The target is the bacterial mRNA interferase RelE.

Target sequence: MSWEIDFLEDAVDDLRHLDGAVRVQVIKGIKRVSKNPLPTTENGYGKPLGSQDGGNLTNLLKIRFRNLDIRVVYKIERRDSVIRIIIISARANNQVYKDAAKRRGKCNL

Starting binder: QSETNMLFDEAEEIGESAKSKEEQLKKAEEMEEKYLARGGVSPVLIMAAKELAKDYFEEKVKKENQ

All structures and binding effects described here are predicted by computation, not measured in a laboratory.

## Variant 1: F8Y, D9K and E59M

The binder's Phe8 rests against RelE's Phe7 and Ile27, its Asp9 forms a salt bridge with RelE's Lys31, and its Glu59 touches RelE's Ala21. What do F8Y, D9K and E59M do together?

Result: The modelled interaction gets weaker. The binder shifts, Tyr8 meets RelE's Ile27 and Lys31, and Met59 only grazes RelE's Lys28. Position 9 loses its salt bridge, as does binder Glu51. Lys9 may repel RelE's Lys31, but no single substitution can be blamed.

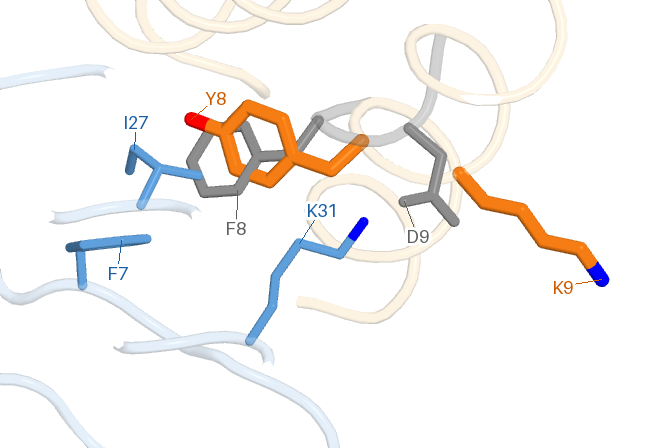
F8Y and D9K near RelE's Phe7, Ile27 and Lys31, with old side chains gray, new ones orange and target residues blue. Only one of the repeated predictions is pictured each time, with dashes for its possible hydrogen bonds; the description keeps to bonds found in a majority of the models.

## Variant 2: E10D

Glu10, in the binder's first helix, has no lasting contact with RelE. Does shortening it with E10D matter?

Result: The modelled interaction strengthens, and E10D is carried forward. Asp10 makes no lasting contact either, and binder Asn5 loosens from RelE's Ile5, so the contacts do not explain the gain.

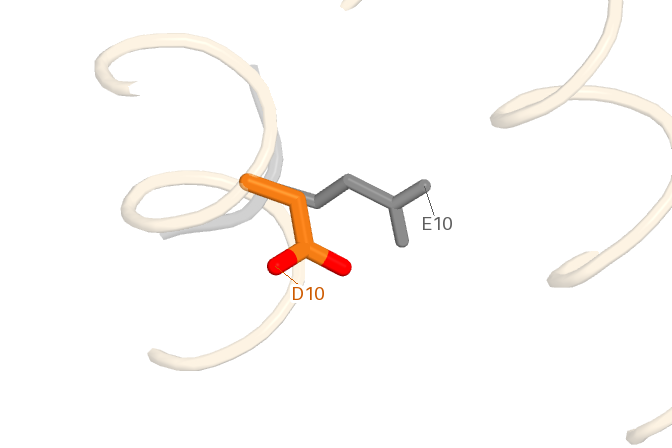
E10D, with no target residue close enough to draw.

## Variant 3: L45W

Leu45, in the binder's third helix, lies against RelE's Phe7. How does the larger, aromatic side chain of L45W fare?

Result: The modelled interaction becomes far weaker, and the binder cannot be placed reliably. Tryptophan is probably too bulky for this spot.

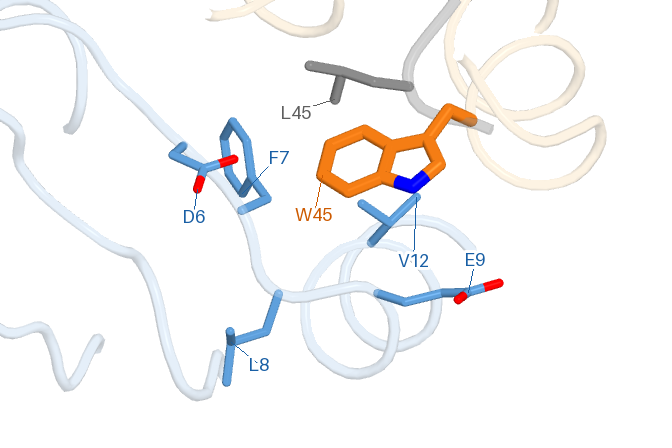
L45W near RelE's Phe7, Glu9 and Val12.

## Variant 4: S2F, L52R and E59D

Binder Ser2 hydrogen-bonds to RelE's Glu4, binder Leu52 nestles among RelE's Arg23, Val24 and Ile27, and binder Glu59 touches RelE's Ala21. What follows from combining S2F, L52R and E59D?

Result: A much weaker modelled interaction, with no dependable binding arrangement. Putting a charge into Leu52's largely nonpolar surroundings is a plausible cause, though it is not tested alone.

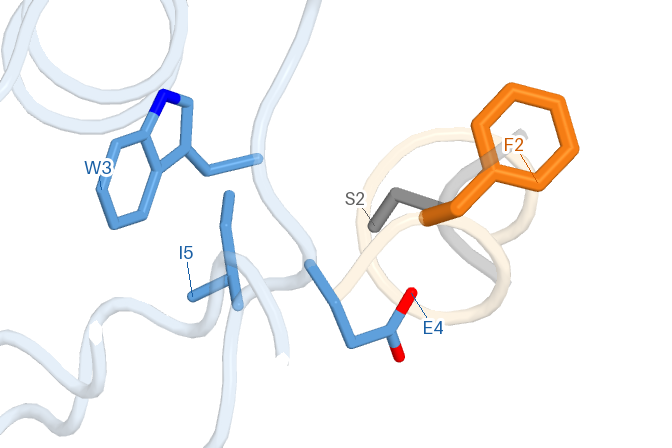
S2F, overlaid on the earlier design's pose, near RelE's Trp3, Glu4 and Ile5.

## Variant 5: T4R

Thr4, in the binder's first helix, touches RelE's Ile5 and hydrogen-bonds to its backbone. What does T4R change?

Result: The modelled interaction is about the same, so Thr4 stays. Arg4 forms salt bridges with RelE's Glu4 and Asp6, and binder Asn5 gains hydrogen bonds to the target backbone. Losing threonine's bond and nearby bonds to RelE's Glu4 may cancel these gains.

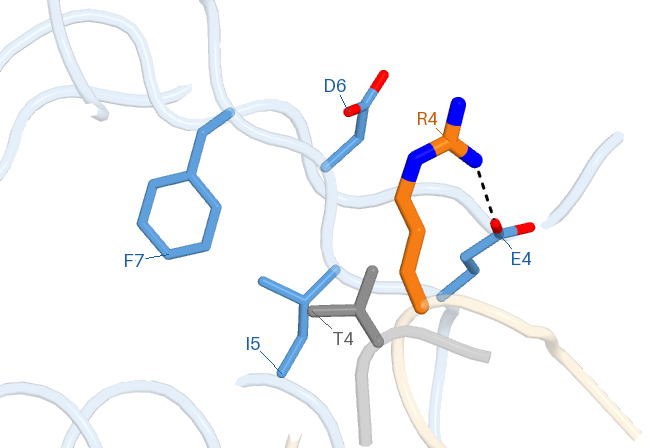
T4R beside RelE's Glu4, Ile5, Asp6 and Phe7.

## Variant 6: N5Q

Binder Asn5 only brushes RelE, including Trp3, Ile5 and Ser34. What happens when N5Q extends its reach?

Result: The modelled interaction weakens. Gln5 hydrogen-bonds to RelE's Trp3 backbone and Ser34, but the binder loses bonds to RelE's Glu4 and packing against its Lys31. The longer side chain may displace its neighbors.

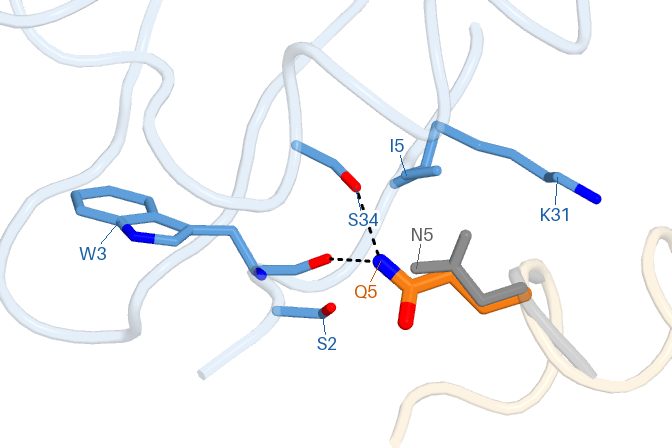
N5Q among RelE's Trp3, Ile5 and Ser34.

## Variant 7: T4I

Binder Thr4 hydrogen-bonds to the backbone of RelE's Ile5. What if T4I keeps the branched shape but removes the hydroxyl?

Result: The modelled interaction barely changes, and the substitution is not kept. Ile4 leans on RelE's Asp6, while binder Asn5 bonds to the backbone of RelE's Trp3 and Ile5, perhaps compensating for the lost bond.

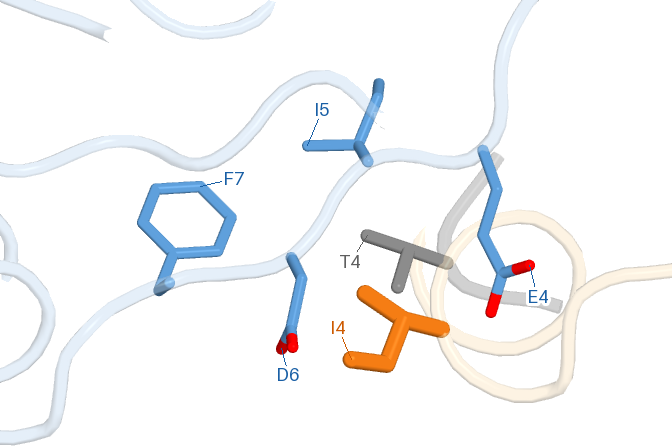
T4I beside RelE's Glu4, Ile5, Asp6 and Phe7.

## Variant 8: E51Y

Glu51, in the binder's third helix, lies along RelE's Arg16 and forms a salt bridge with it. How does E51Y compare?

Result: The modelled interaction gets weaker. Tyr51 still touches the arginine but cannot pair with its charge, which likely explains the loss. Binder Ala48 and Leu52 also give up some packing.

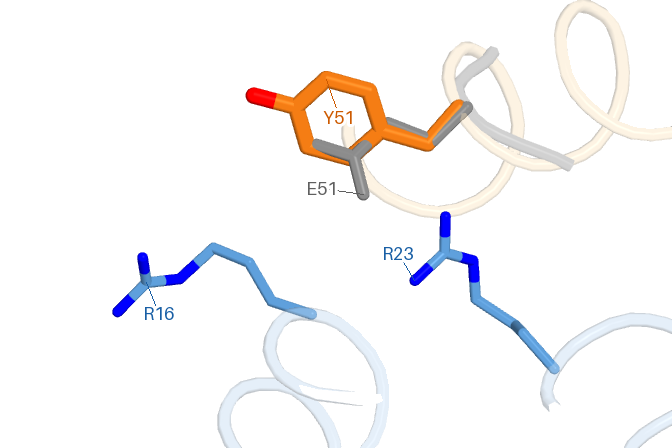
E51Y near RelE's Arg16 and Arg23.

## Variant 9: E59S

Farther along that helix, binder Glu59 rests on RelE's Ala21. What does trimming it with E59S do?

Result: It weakens the modelled interaction. Ser59 holds no stable contact with the target, probably because it is too short to reach.

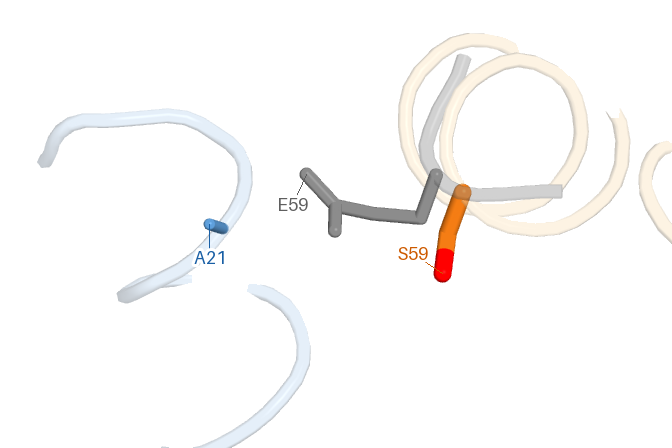
E59S near RelE's Ala21.

## Variant 10: Q1Y

Gln1, at the binder's tip, skims RelE's Ser2 and Glu4. What is the effect of Q1Y?

Result: The modelled interaction comes out weaker. Tyr1 finds no regular partner, and binder Asn5 gains a bond to RelE's Trp3 backbone, leaving the cause unclear.

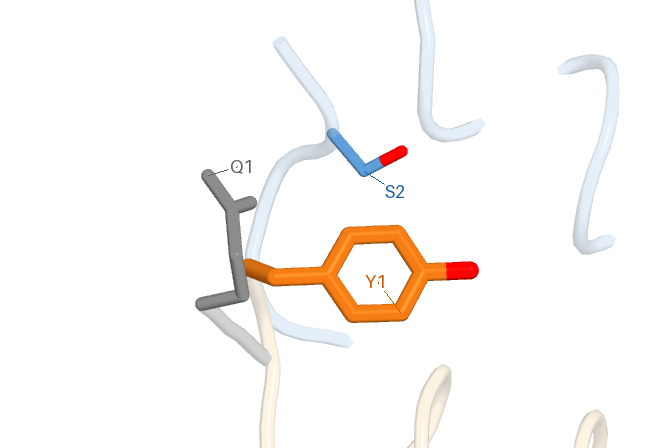
Q1Y near RelE's Ser2.

## Variant 11: E12I

Glu12, in the binder's first helix, forms a salt bridge with RelE's Lys31. What happens when E12I makes it nonpolar?

Result: The modelled interaction loses strength. Ile12 touches the lysine, but the salt bridge is gone, as are hydrogen bonds from binder Glu3 and Thr4. Packing seems a poor replacement for charge pairing here.

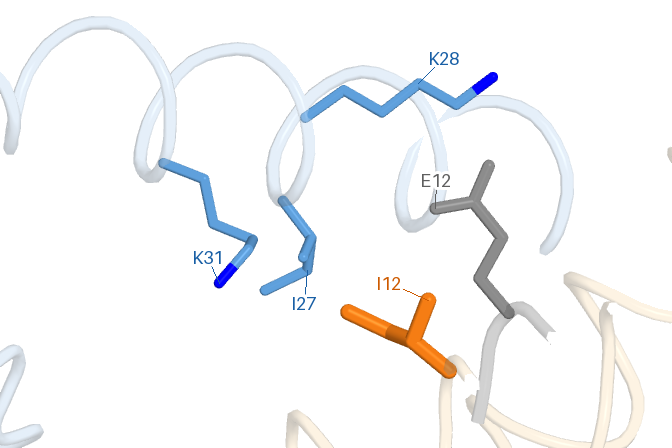
E12I near RelE's Ile27, Lys28 and Lys31.

## Variant 12: V44S, M47Q and D55S

Along the binder's third helix, Val44 touches RelE's Val12, Met47 grazes RelE's Arg16, and Asp55 sits on RelE's Gly20 while forming a salt bridge with its Arg23. What do V44S, M47Q and D55S do together?

Result: The modelled interaction gets stronger, and all three join E10D in the best design so far. Binder Ser44 and Ser42 now hydrogen-bond to RelE's Glu9, while Gln47 remains peripheral. Ser55 stays on RelE's Gly20 and hydrogen-bonds to its Arg23. The new bonds to Glu9 may drive the gain, but no substitution is isolated.

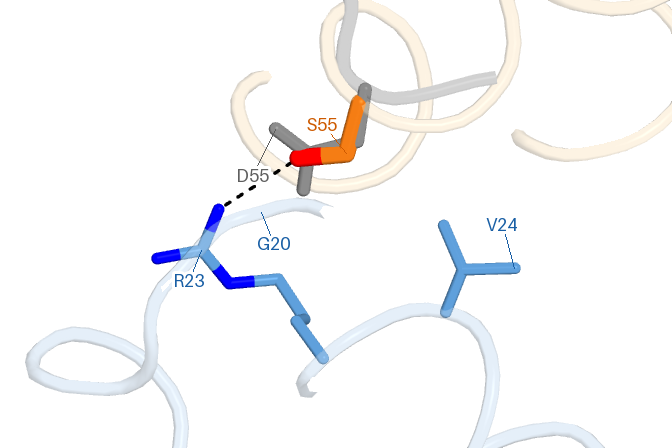
D55S near RelE's Gly20, Arg23 and Val24.

## Variant 13: Q47F, E51L and E59D

Binder Gln47 skims RelE's Arg16, binder Glu51 pairs with that arginine's charge, and binder Glu59 touches RelE's Ala21. How do Q47F, E51L and E59D fare?

Result: The modelled interaction is far weaker. Phe47 and Leu51 both press against the arginine without a salt bridge, and Asp59 hardly reaches the alanine. The earlier single substitutions at 51 and 59 suggest that both losses contribute.

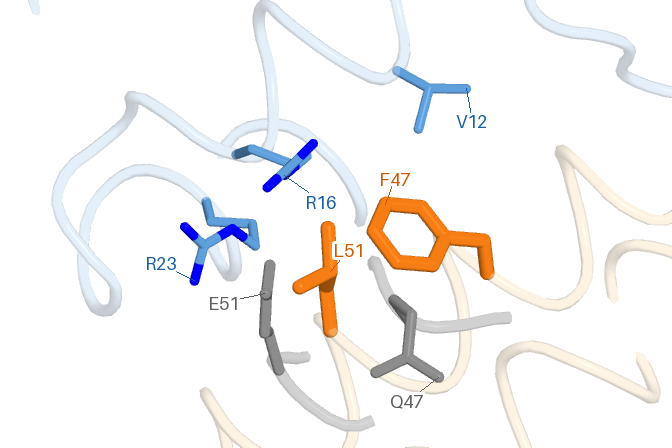
E51L and Q47F near RelE's Val12, Arg16 and Arg23.

## Variant 14: S44H

Binder Ser44 hydrogen-bonds to RelE's Glu9. What does the larger polar side chain of S44H do?

Result: The modelled interaction holds about level, so Ser44 stays. His44 bonds to RelE's Glu9, Asp13 and Arg16, but the cost of stripping water from these charged groups may offset the extra contacts.

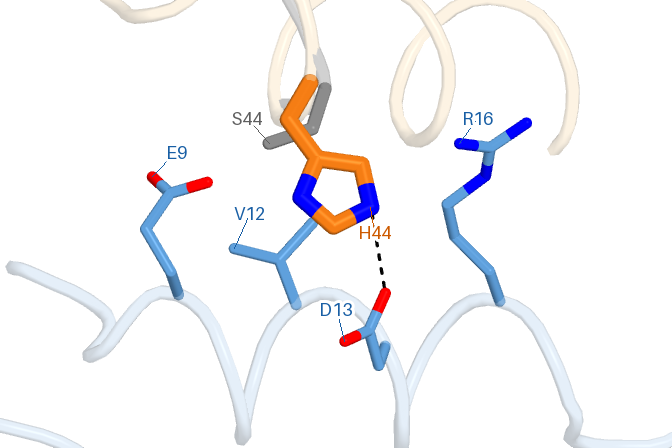
S44H among RelE's Glu9, Val12, Asp13 and Arg16.

## Variant 15: Q1R

In the best design so far, Gln1 has no persistent target contact. Does adding a charge with Q1R matter?

Result: The modelled interaction is essentially unchanged, and Gln1 remains. Arg1 does not engage RelE either, which is probably why.

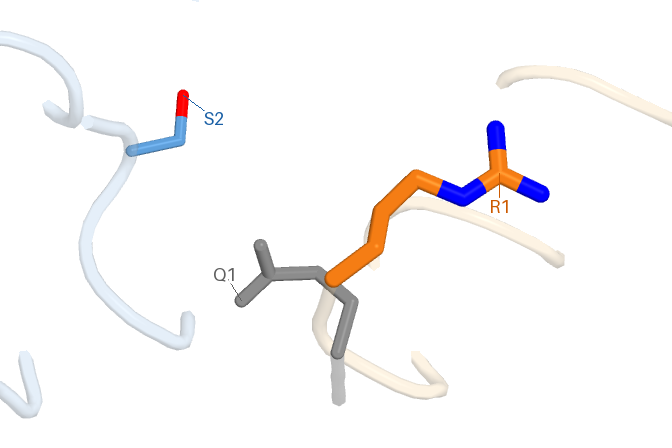
Q1R near RelE's Ser2.

## Variant 16: F8L

Binder Phe8 sits against RelE's Phe7 and Ile27. What happens when F8L puts a smaller hydrophobic residue there?

Result: The modelled interaction grows stronger, and F8L is kept. Leu8 retains only the Phe7 contact. Binder Asn5 takes over from Thr4 in bonding to RelE's Ile5 backbone, and binder Tyr56 leaves RelE's Lys28. Leucine may let the helix settle more comfortably, though the contacts give no clear explanation.

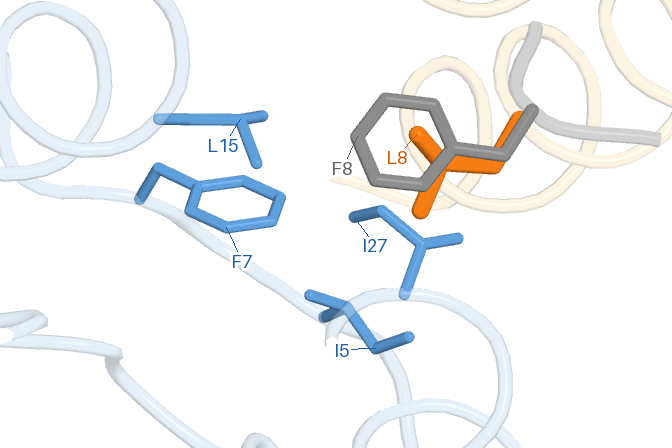
F8L near RelE's Ile5, Phe7, Leu15 and Ile27.

## Variant 17: E51W

Binder Glu51 still forms its salt bridge with RelE's Arg16. Tryptophan rings can stack against arginine, so how does E51W do?

Result: The modelled interaction weakens, and Glu51 stays. Trp51 does lie against the arginine, but apparently cannot make up for the missing charge.

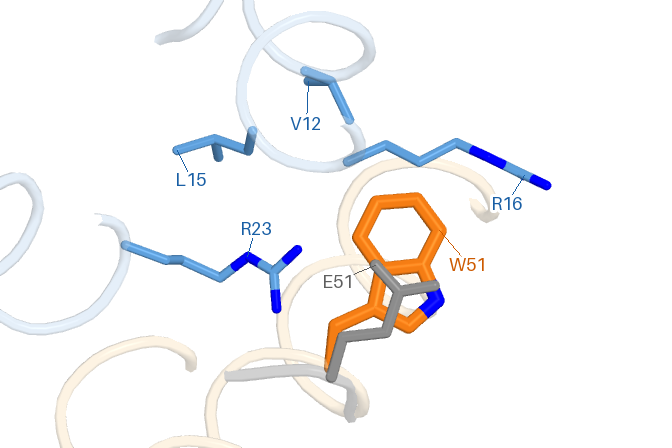
E51W near RelE's Val12, Leu15, Arg16 and Arg23.

## What RelE wants from a binder

The best design overall carries F8L, E10D, V44S, M47Q and D55S. Its modelled interaction is far stronger than the starting binder's, and its interface is predicted with confidence.

Final binder: QSETNMLLDDAEEIGESAKSKEEQLKKAEEMEEKYLARGGVSPSLIQAAKELAKSYFEEKVKKENQ

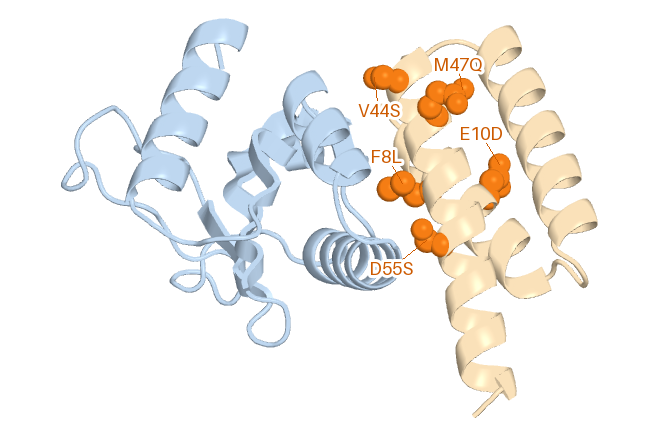
The final complex, with RelE pale blue, the binder pale orange and side chains that differ from the start as orange spheres.

The predictions favor acidic residues facing RelE's positive charges: binder Glu51 opposite Arg16, and binder Glu12, probably with Asp9, opposite Lys31. They also favor moderately sized hydrophobic side chains, with the binder's Leu8, Leu45 and Leu52 covering RelE's Phe7, Val12, Val24 and Ile27.

Around that core, the preferred binder uses Asn5 to bond to the target backbone and Glu59 to reach RelE's Ala21. Its Ser44 and Ser55 bond to RelE's Glu9 and Arg23 respectively, though they are supported only as a group with Gln47. Binder Asp10 helps for unclear reasons, and position 4 tolerates varied side chains.

The predictions argue against aromatic or nonpolar replacements for the salt bridges, tryptophan at binder position 45, a longer amide at 5, a shorter residue at 59 and, less certainly, a charge at 52.